User: What surface does this nanobody cover on its target, an HMA domain-containing protein from the Terrabacteria group?

Target sequence: MMTKTFSVPKIHCDGCERTIHGAVSKLPGVSKVEASAATKKVLVEFNPASLDEAKIRDALTAAGYPAA

Starting nanobody: QVQLQESGGGLVQPGGSLRLSCTASESNSGIFWTGWYRQISGKERELVARILPAIGLTDYSDSVKGRFTITRDNTKNTVYLQMNSLKRGDTAVYYCNADELKDYGLEDIWGQGTQVTVSS

Here is the predicted structure of the unmutated complex.
Amino acid sequence: MMTKTFSVPKIHCDGCERTIHGAVSKLPGVSKVEASAATKKVLVEFNPASLDEAKIRDALTAAGYPAA
Amino acid sequence: QVQLQESGGGLVQPGGSLRLSCTASESNSGIFWTGWYRQISGKERELVARILPAIGLTDYSDSVKGRFTITRDNTKNTVYLQMNSLKRGDTAVYYCNADELKDYGLEDIWGQGTQVTVSS
């Protein structure tokens, strides 16, 4: 398992956090997602054999919350 | 409000094939995850297959890998489930599902379900 923290400047509310969580948690290989409007960070724990960082970034962009 | 309409269910012999279709009723720019779940009689609804159309990423349950294929036709707002090598254990009501992006999070939308029966 691998943990990566993404900077997501557009997170500003609980709704943003819920959208990001819903979008990313269904990616294959994801075991943990924490999105914070307070810090503008998204922490993702995932299996690197099943999912790479680029796919997580693509999913965030598709949800409207691109990572910096 | 997006509504989902399934079609393509029916009766088929073991080893046969069916293709399910699910069409969204209106603009679906907010549809994020979409796919199929099924409910085998006496059991809880379970994932069959889902796709994230924006990036083409798919996820299949182990019980259907290699036999079922999910695809999406963006021009028709339609997702398809091609079911090959059907087994009696695949008998279930199949439900189309979509997660719609909302300002307040993702909202699940469900179709009414279509019966698939695998029987000789």

Model: It covers two helical stretches of the target, around Thr19 to Ala23 and Lys55 to Ala63, and a loop carrying Lys26, Leu27 and Pro28. The binder reaches them with Phe32 and Trp33 in CDR1, Arg50, Ile55 and Leu57 in CDR2, and Asp99, Tyr104, Gly105 and Leu106 in CDR3. Numbering is sequential along each chain, without an antibody scheme. All structures and outcomes here are computed, with no experimental confirmation.

User: Is L101F enhancing, neutral or detrimental for affinity?

Model: Detrimental, in the prediction. Leu101 in CDR3 only grazes the target's Thr19, Ala62 and Ala63. With phenylalanine the binder cannot be placed reliably, so the cause is unclear. The starting design remains the running best.

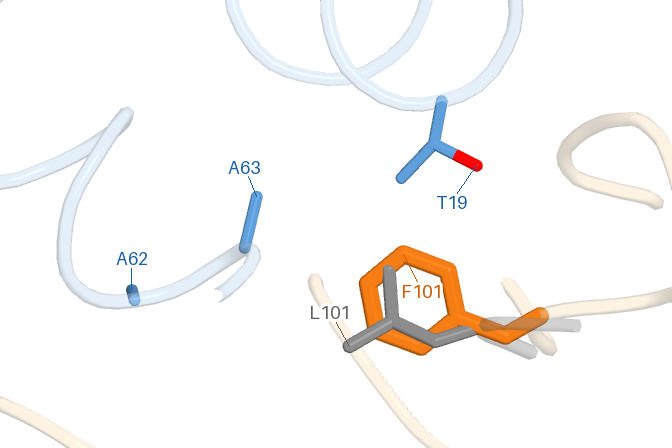
L101F beside target Thr19, Ala62 and Ala63, with the old side chain gray, the new one orange and target residues blue. These views use one predicted model apiece and draw its polar contacts as dashes; only those that persist from model to model count as bonds in the text.

User: How would W33V change engagement with the target?

Model: It is predicted to weaken engagement greatly. Trp33 hydrogen-bonds to the backbone of target Ala23 and rests against Lys26 and Leu27. Valine has neither the ring's donor nor its broad face, which probably explains why no dependable binding arrangement emerges.

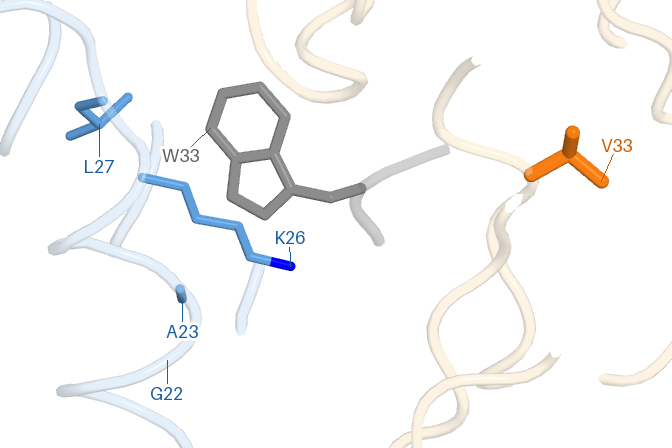
W33V laid onto the earlier pose, near target Ala23, Lys26 and Leu27.

User: Is complex formation favoured or disfavoured by L52I?

Model: Favoured, as modelled. Both side chains at this CDR2 position just brush target Leu27 and Ala59, but the binder's Phe32 now also meets Ala59. Isoleucine branches closer to the backbone and may subtly adjust the neighbouring loops. L52I enters the running best.

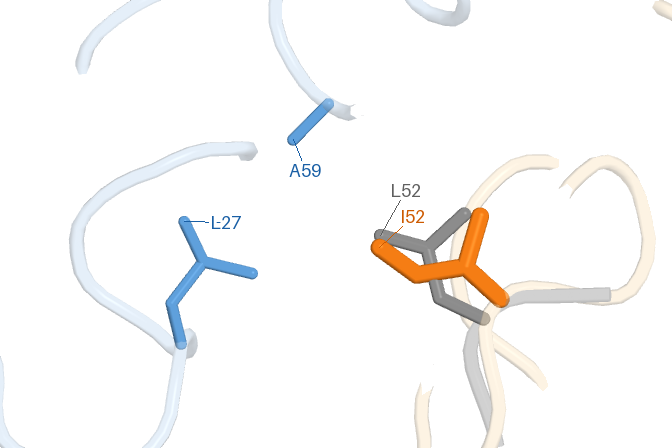
L52I beside target Leu27 and Ala59.

User: With Ile52 in place, which binds more strongly, W33V or the running best?

Model: The running best, by a wide predicted margin. The variant again has no trustworthy placement, suggesting that Ile52 cannot make up for tryptophan's hydrogen bond and packing.

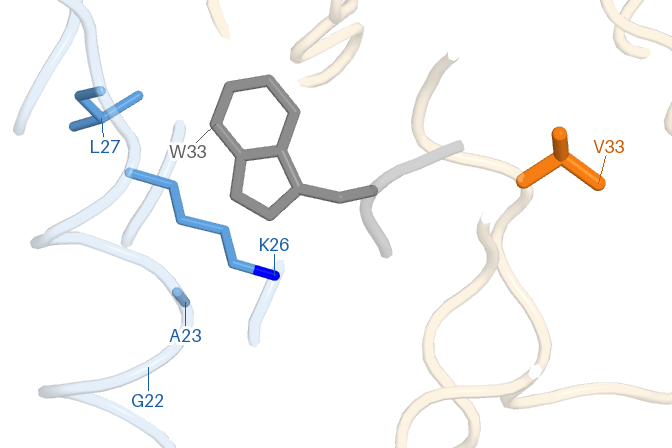
W33V overlaid on the earlier pose, beside target Gly22, Ala23, Lys26 and Leu27.

User: Is the Y104G variant a stronger binder?

Model: No, it is predicted to be weaker. Tyr104 in CDR3 hydrogen-bonds to target Arg18 through its own backbone, and glycine keeps that bond. The contacts leave the loss unexplained, though glycine might make the loop too flexible.

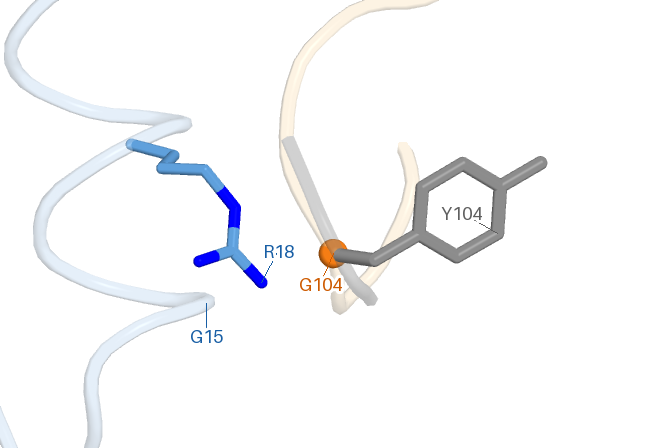
Y104G near target Gly15 and Arg18.

User: How would you classify the effect of R50I on affinity?

Model: Strongly detrimental, by prediction. In the running best, Arg50 lies along target Lys26 and hydrogen-bonds to its backbone, despite their like charges. Isoleucine removes the repulsion but also the reach and the donor groups, which seem to matter more. Its binding mode is uncertain.

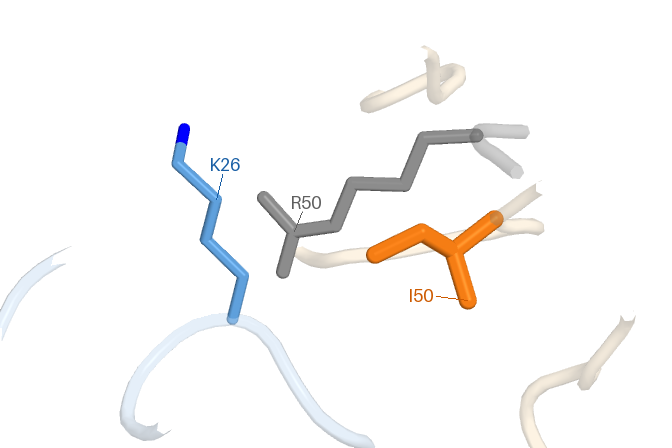
R50I beside target Lys26.

User: What does A54V do to engagement?

Model: It weakens modelled engagement sharply. Ala54 in CDR2 makes only glancing contact with target Ala62, and the valine variant finds no reliable fit. There may be too little room for a branched side chain.

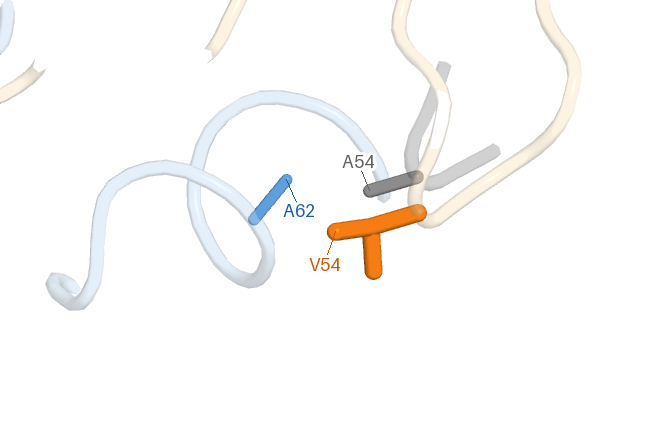
A54V beside target Ala62.

User: Does I52N favour or disfavour the complex?

Model: It heavily disfavours it in the prediction. Ile52 lightly touches target Leu27 and Ala59, and with asparagine the placement becomes doubtful. A polar amide probably suits these nonpolar surroundings less than leucine or isoleucine does.

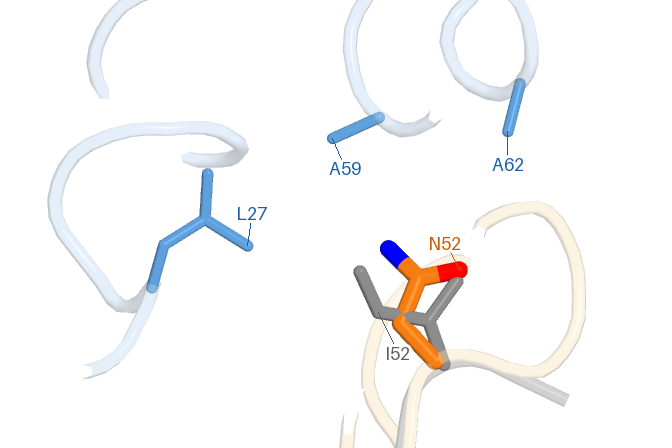
I52N laid onto the earlier pose, near target Leu27, Ala59 and Ala62.

User: How does L101F rank against the running best, which now carries Ile52?

Model: The variant appears stronger in the prediction. Here Leu101 sits against target Ala63, and phenylalanine extends that contact to Thr19. The binder's Asp108 also gains a salt bridge to target Lys26. In exchange, binder Leu57 leaves target Pro28, and the backbones of Lys102 and Gly105 lose their hydrogen bonds to Thr19.

The same edit fares worse alongside Leu52, so its benefit seems to depend on how the rest of the binder sits. L101F is carried forward.

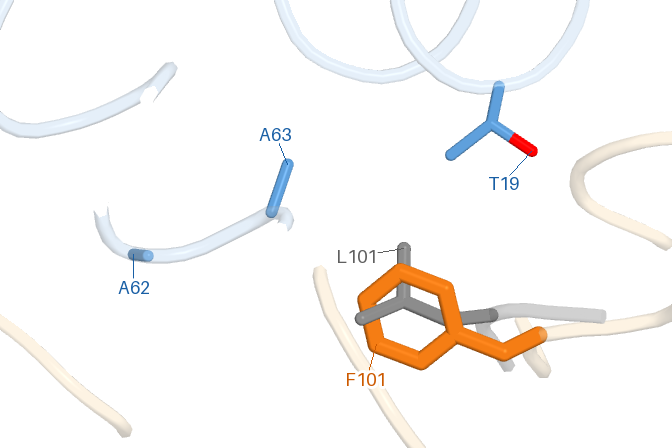
L101F in the Ile52 design, beside target Thr19, Ala62 and Ala63.

User: Does F101Y make a stronger binder?

Model: No, a much weaker one is predicted, with no settled position on the target. Phe101 fits against target Thr19 and Ala63. Tyrosine adds only a hydroxyl, which may crowd the site or be buried without a partner.

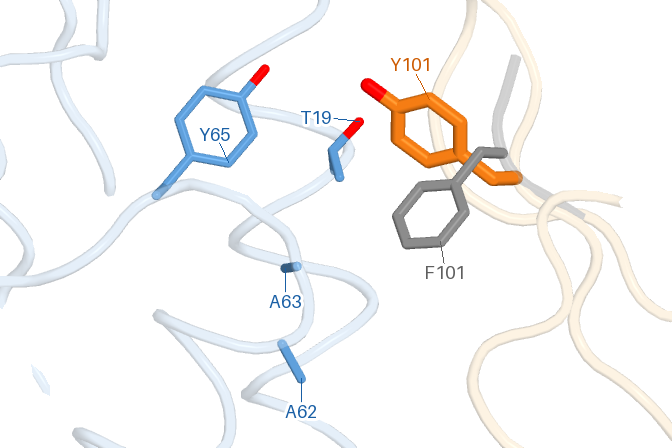
F101Y near target Thr19, Ala62, Ala63 and Tyr65.

User: Would you call G30R enhancing, neutral or detrimental?

Model: Enhancing, as computed. Neither glycine nor arginine at this CDR1 position keeps a lasting contact with the target, so the interface offers no direct explanation. Replacing glycine might steady the loop bearing Phe32 and Trp33. G30R joins the running best.

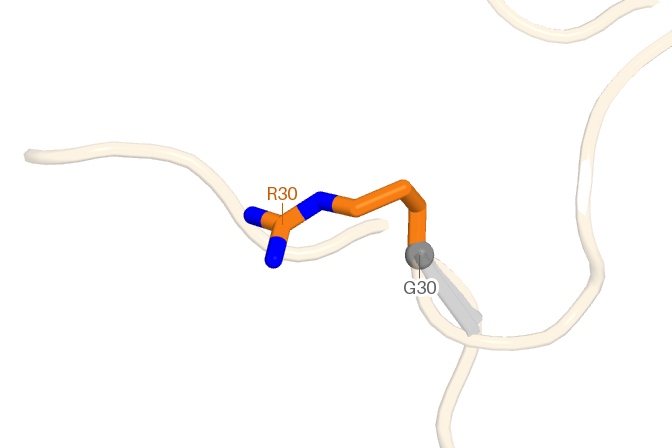
G30R, with no target residue close enough to be drawn.

User: How does engagement respond to D59R?

Model: It is predicted to weaken greatly. The binder's Asp59 in CDR2 rests against target Pro28, while the arginine variant cannot be positioned with confidence. A short acidic side chain may suit this spot near the target's positive Lys26 better than a long basic one.

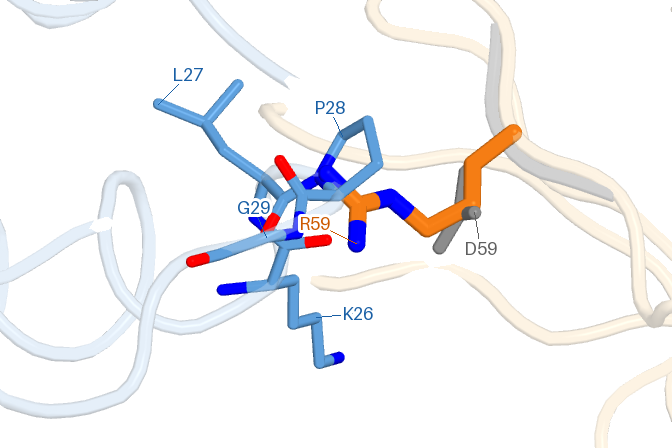
D59R overlaid on the earlier pose, near target Lys26, Leu27 and Pro28.

User: Is the complex favoured or disfavoured by F101W?

Model: Strongly disfavoured, according to the prediction. Phenylalanine's fit against target Thr19 and Ala63 gives way to an uncertain arrangement. Together with the tyrosine result, this suggests little tolerance for a larger ring bearing a polar group.

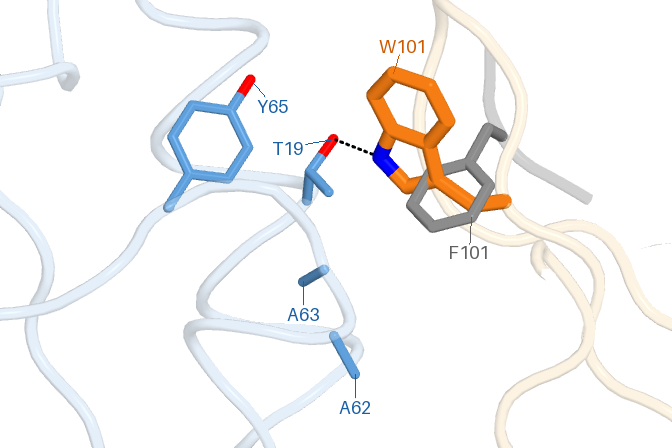
F101W near target Thr19, Ala62, Ala63 and Tyr65.

User: Between F32V and the running best, which binds more strongly?

Model: The running best is predicted to be far stronger. Phe32 spans target Ala23, Ala59, Ala62 and Ala63, whose small side chains leave a nonpolar surface open to a ring. Valine is probably too short to cover it, and the variant lacks a convincing placement.

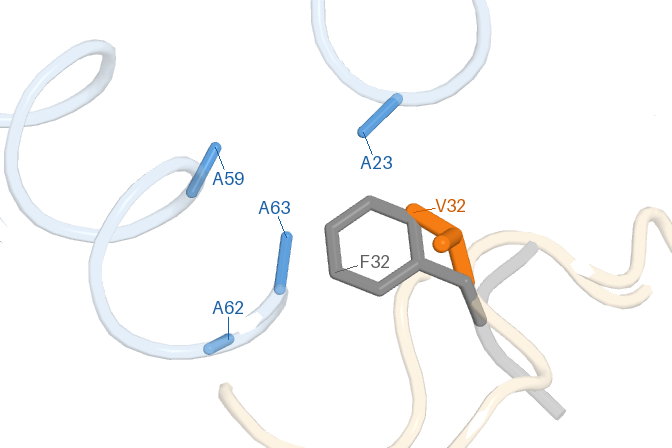
F32V laid onto the earlier pose, near target Ala23, Ala59, Ala62 and Ala63.

User: Is K102R a stronger binder?

Model: No, it is modelled as weaker. Lysine and arginine at this CDR3 position are both positive, and both only skim target Thr19. The contacts do not account for the difference.

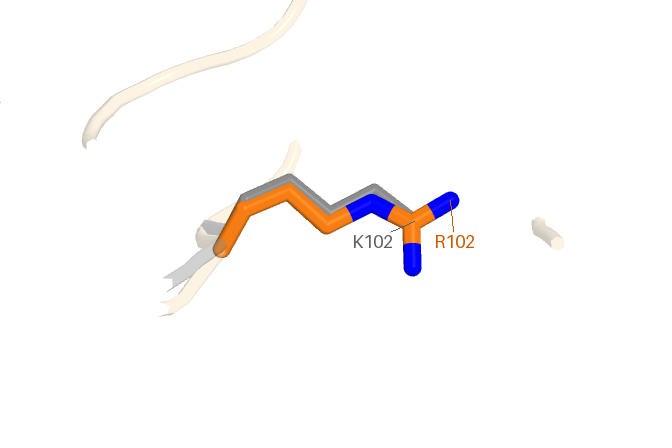
K102R, with no target residue near enough to be drawn.

User: How do you classify G105D for affinity?

Model: Highly detrimental, in the prediction. Gly105 in CDR3 grazes target Gly15, Arg18 and Thr19, and aspartate forms a salt bridge with Arg18. Binder Tyr104 gains contact with Gly15 and a backbone-to-backbone hydrogen bond with Thr19, while Trp33 reaches target Pro28.

However, Trp33 loses its hydrogen bond to the Ala23 backbone, and Arg50 no longer lies against Lys26, which also relieves their charge repulsion. The new bonds appear to come with a shift that costs more valuable contacts.

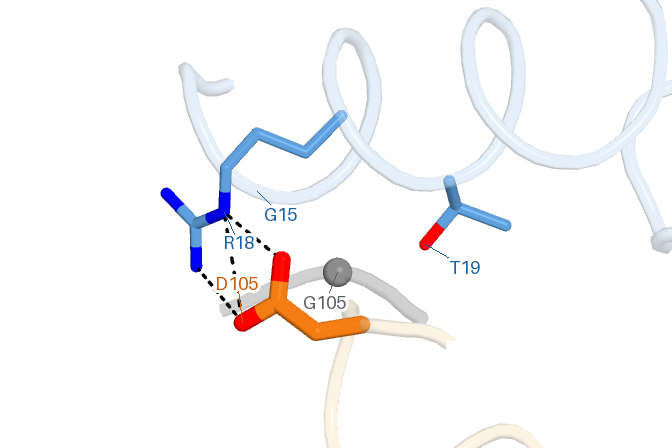
G105D beside target Gly15, Arg18 and Thr19.

User: How would R50D alter engagement?

Model: It greatly weakens predicted engagement, leaving the binding mode unresolved. Aspartate complements the charge of target Lys26, but it cannot reproduce arginine's long contact or donate a hydrogen bond to that backbone. As with isoleucine, reach and hydrogen bonding seem to outweigh charge.

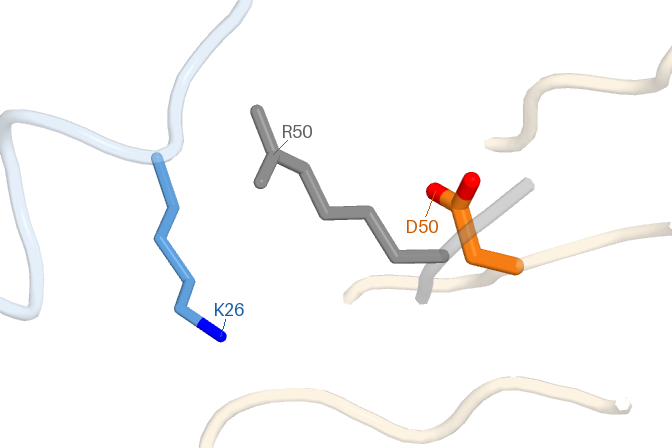
R50D beside target Lys26.

User: Does D59I favour complex formation?

Model: No, it is computed to disfavour it strongly. Isoleucine keeps aspartate's contact with target Pro28 and adds Leu27, so packing does not explain the drop. Both replacements of binder Asp59 remove a negative charge, which may help balance the nearby binder Arg50 and target Lys26.

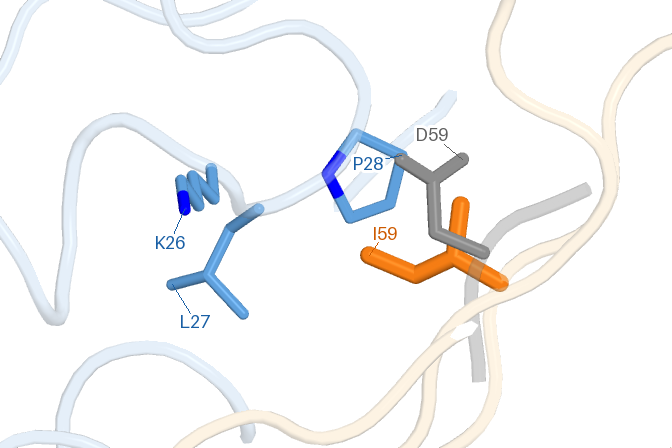
D59I beside target Lys26, Leu27 and Pro28.

User: Which design is best overall?

Model: The one carrying G30R+L52I+L101F. It is predicted to bind far better than the start, with moderate confidence in the modelled interface.

Final sequence: QVQLQESGGGLVQPGGSLRLSCTASESNSRIFWTGWYRQISGKERELVARIIPAIGLTDYSDSVKGRFTITRDNTKNTVYLQMNSLKRGDTAVYYCNADEFKDYGLEDIWGQGTQVTVSS

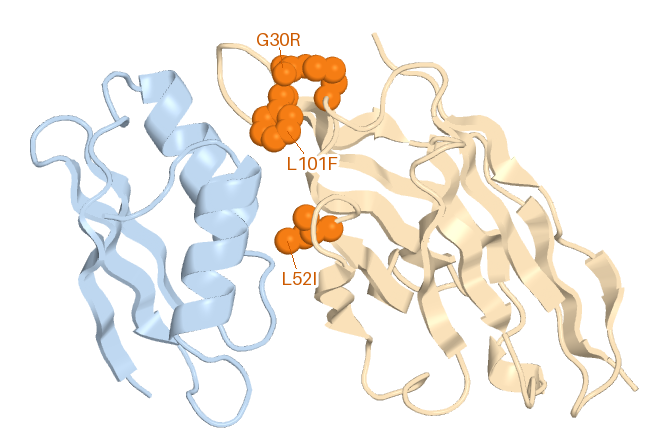
The final complex, with the target pale blue, the binder pale orange and the side chains changed by G30R+L52I+L101F as orange spheres.

User: What does this target want from a binder?

Model: The predictions favour aromatic rings on its nonpolar surface: binder Phe32 over the alanine patch, Trp33 against Lys26 and Leu27 while bonding to the Ala23 backbone, and Phe101 against Thr19 and Ala63. That last preference appears only with isoleucine at binder position 52.

Around the target's loop, they favour the long, hydrogen-bond-donating Arg50 beside Lys26 and the acidic Asp59 at Pro28. Binder Asp99 and Asp108 form salt bridges to Lys26, and Ile55, Leu57 and Leu106 add packing, though none of these is tested by an edit. The predictions also prefer Arg30, Lys102 and Tyr104 in the binder, for reasons the contacts leave open.

They argue against shrinking Phe32 or Trp33, enlarging Ala54 or Phe101, putting a polar side chain at 52, and replacing Arg50 or Asp59. They also favour keeping Gly105, since a salt bridge to target Arg18 seems a poor trade if it disturbs Trp33 and Arg50.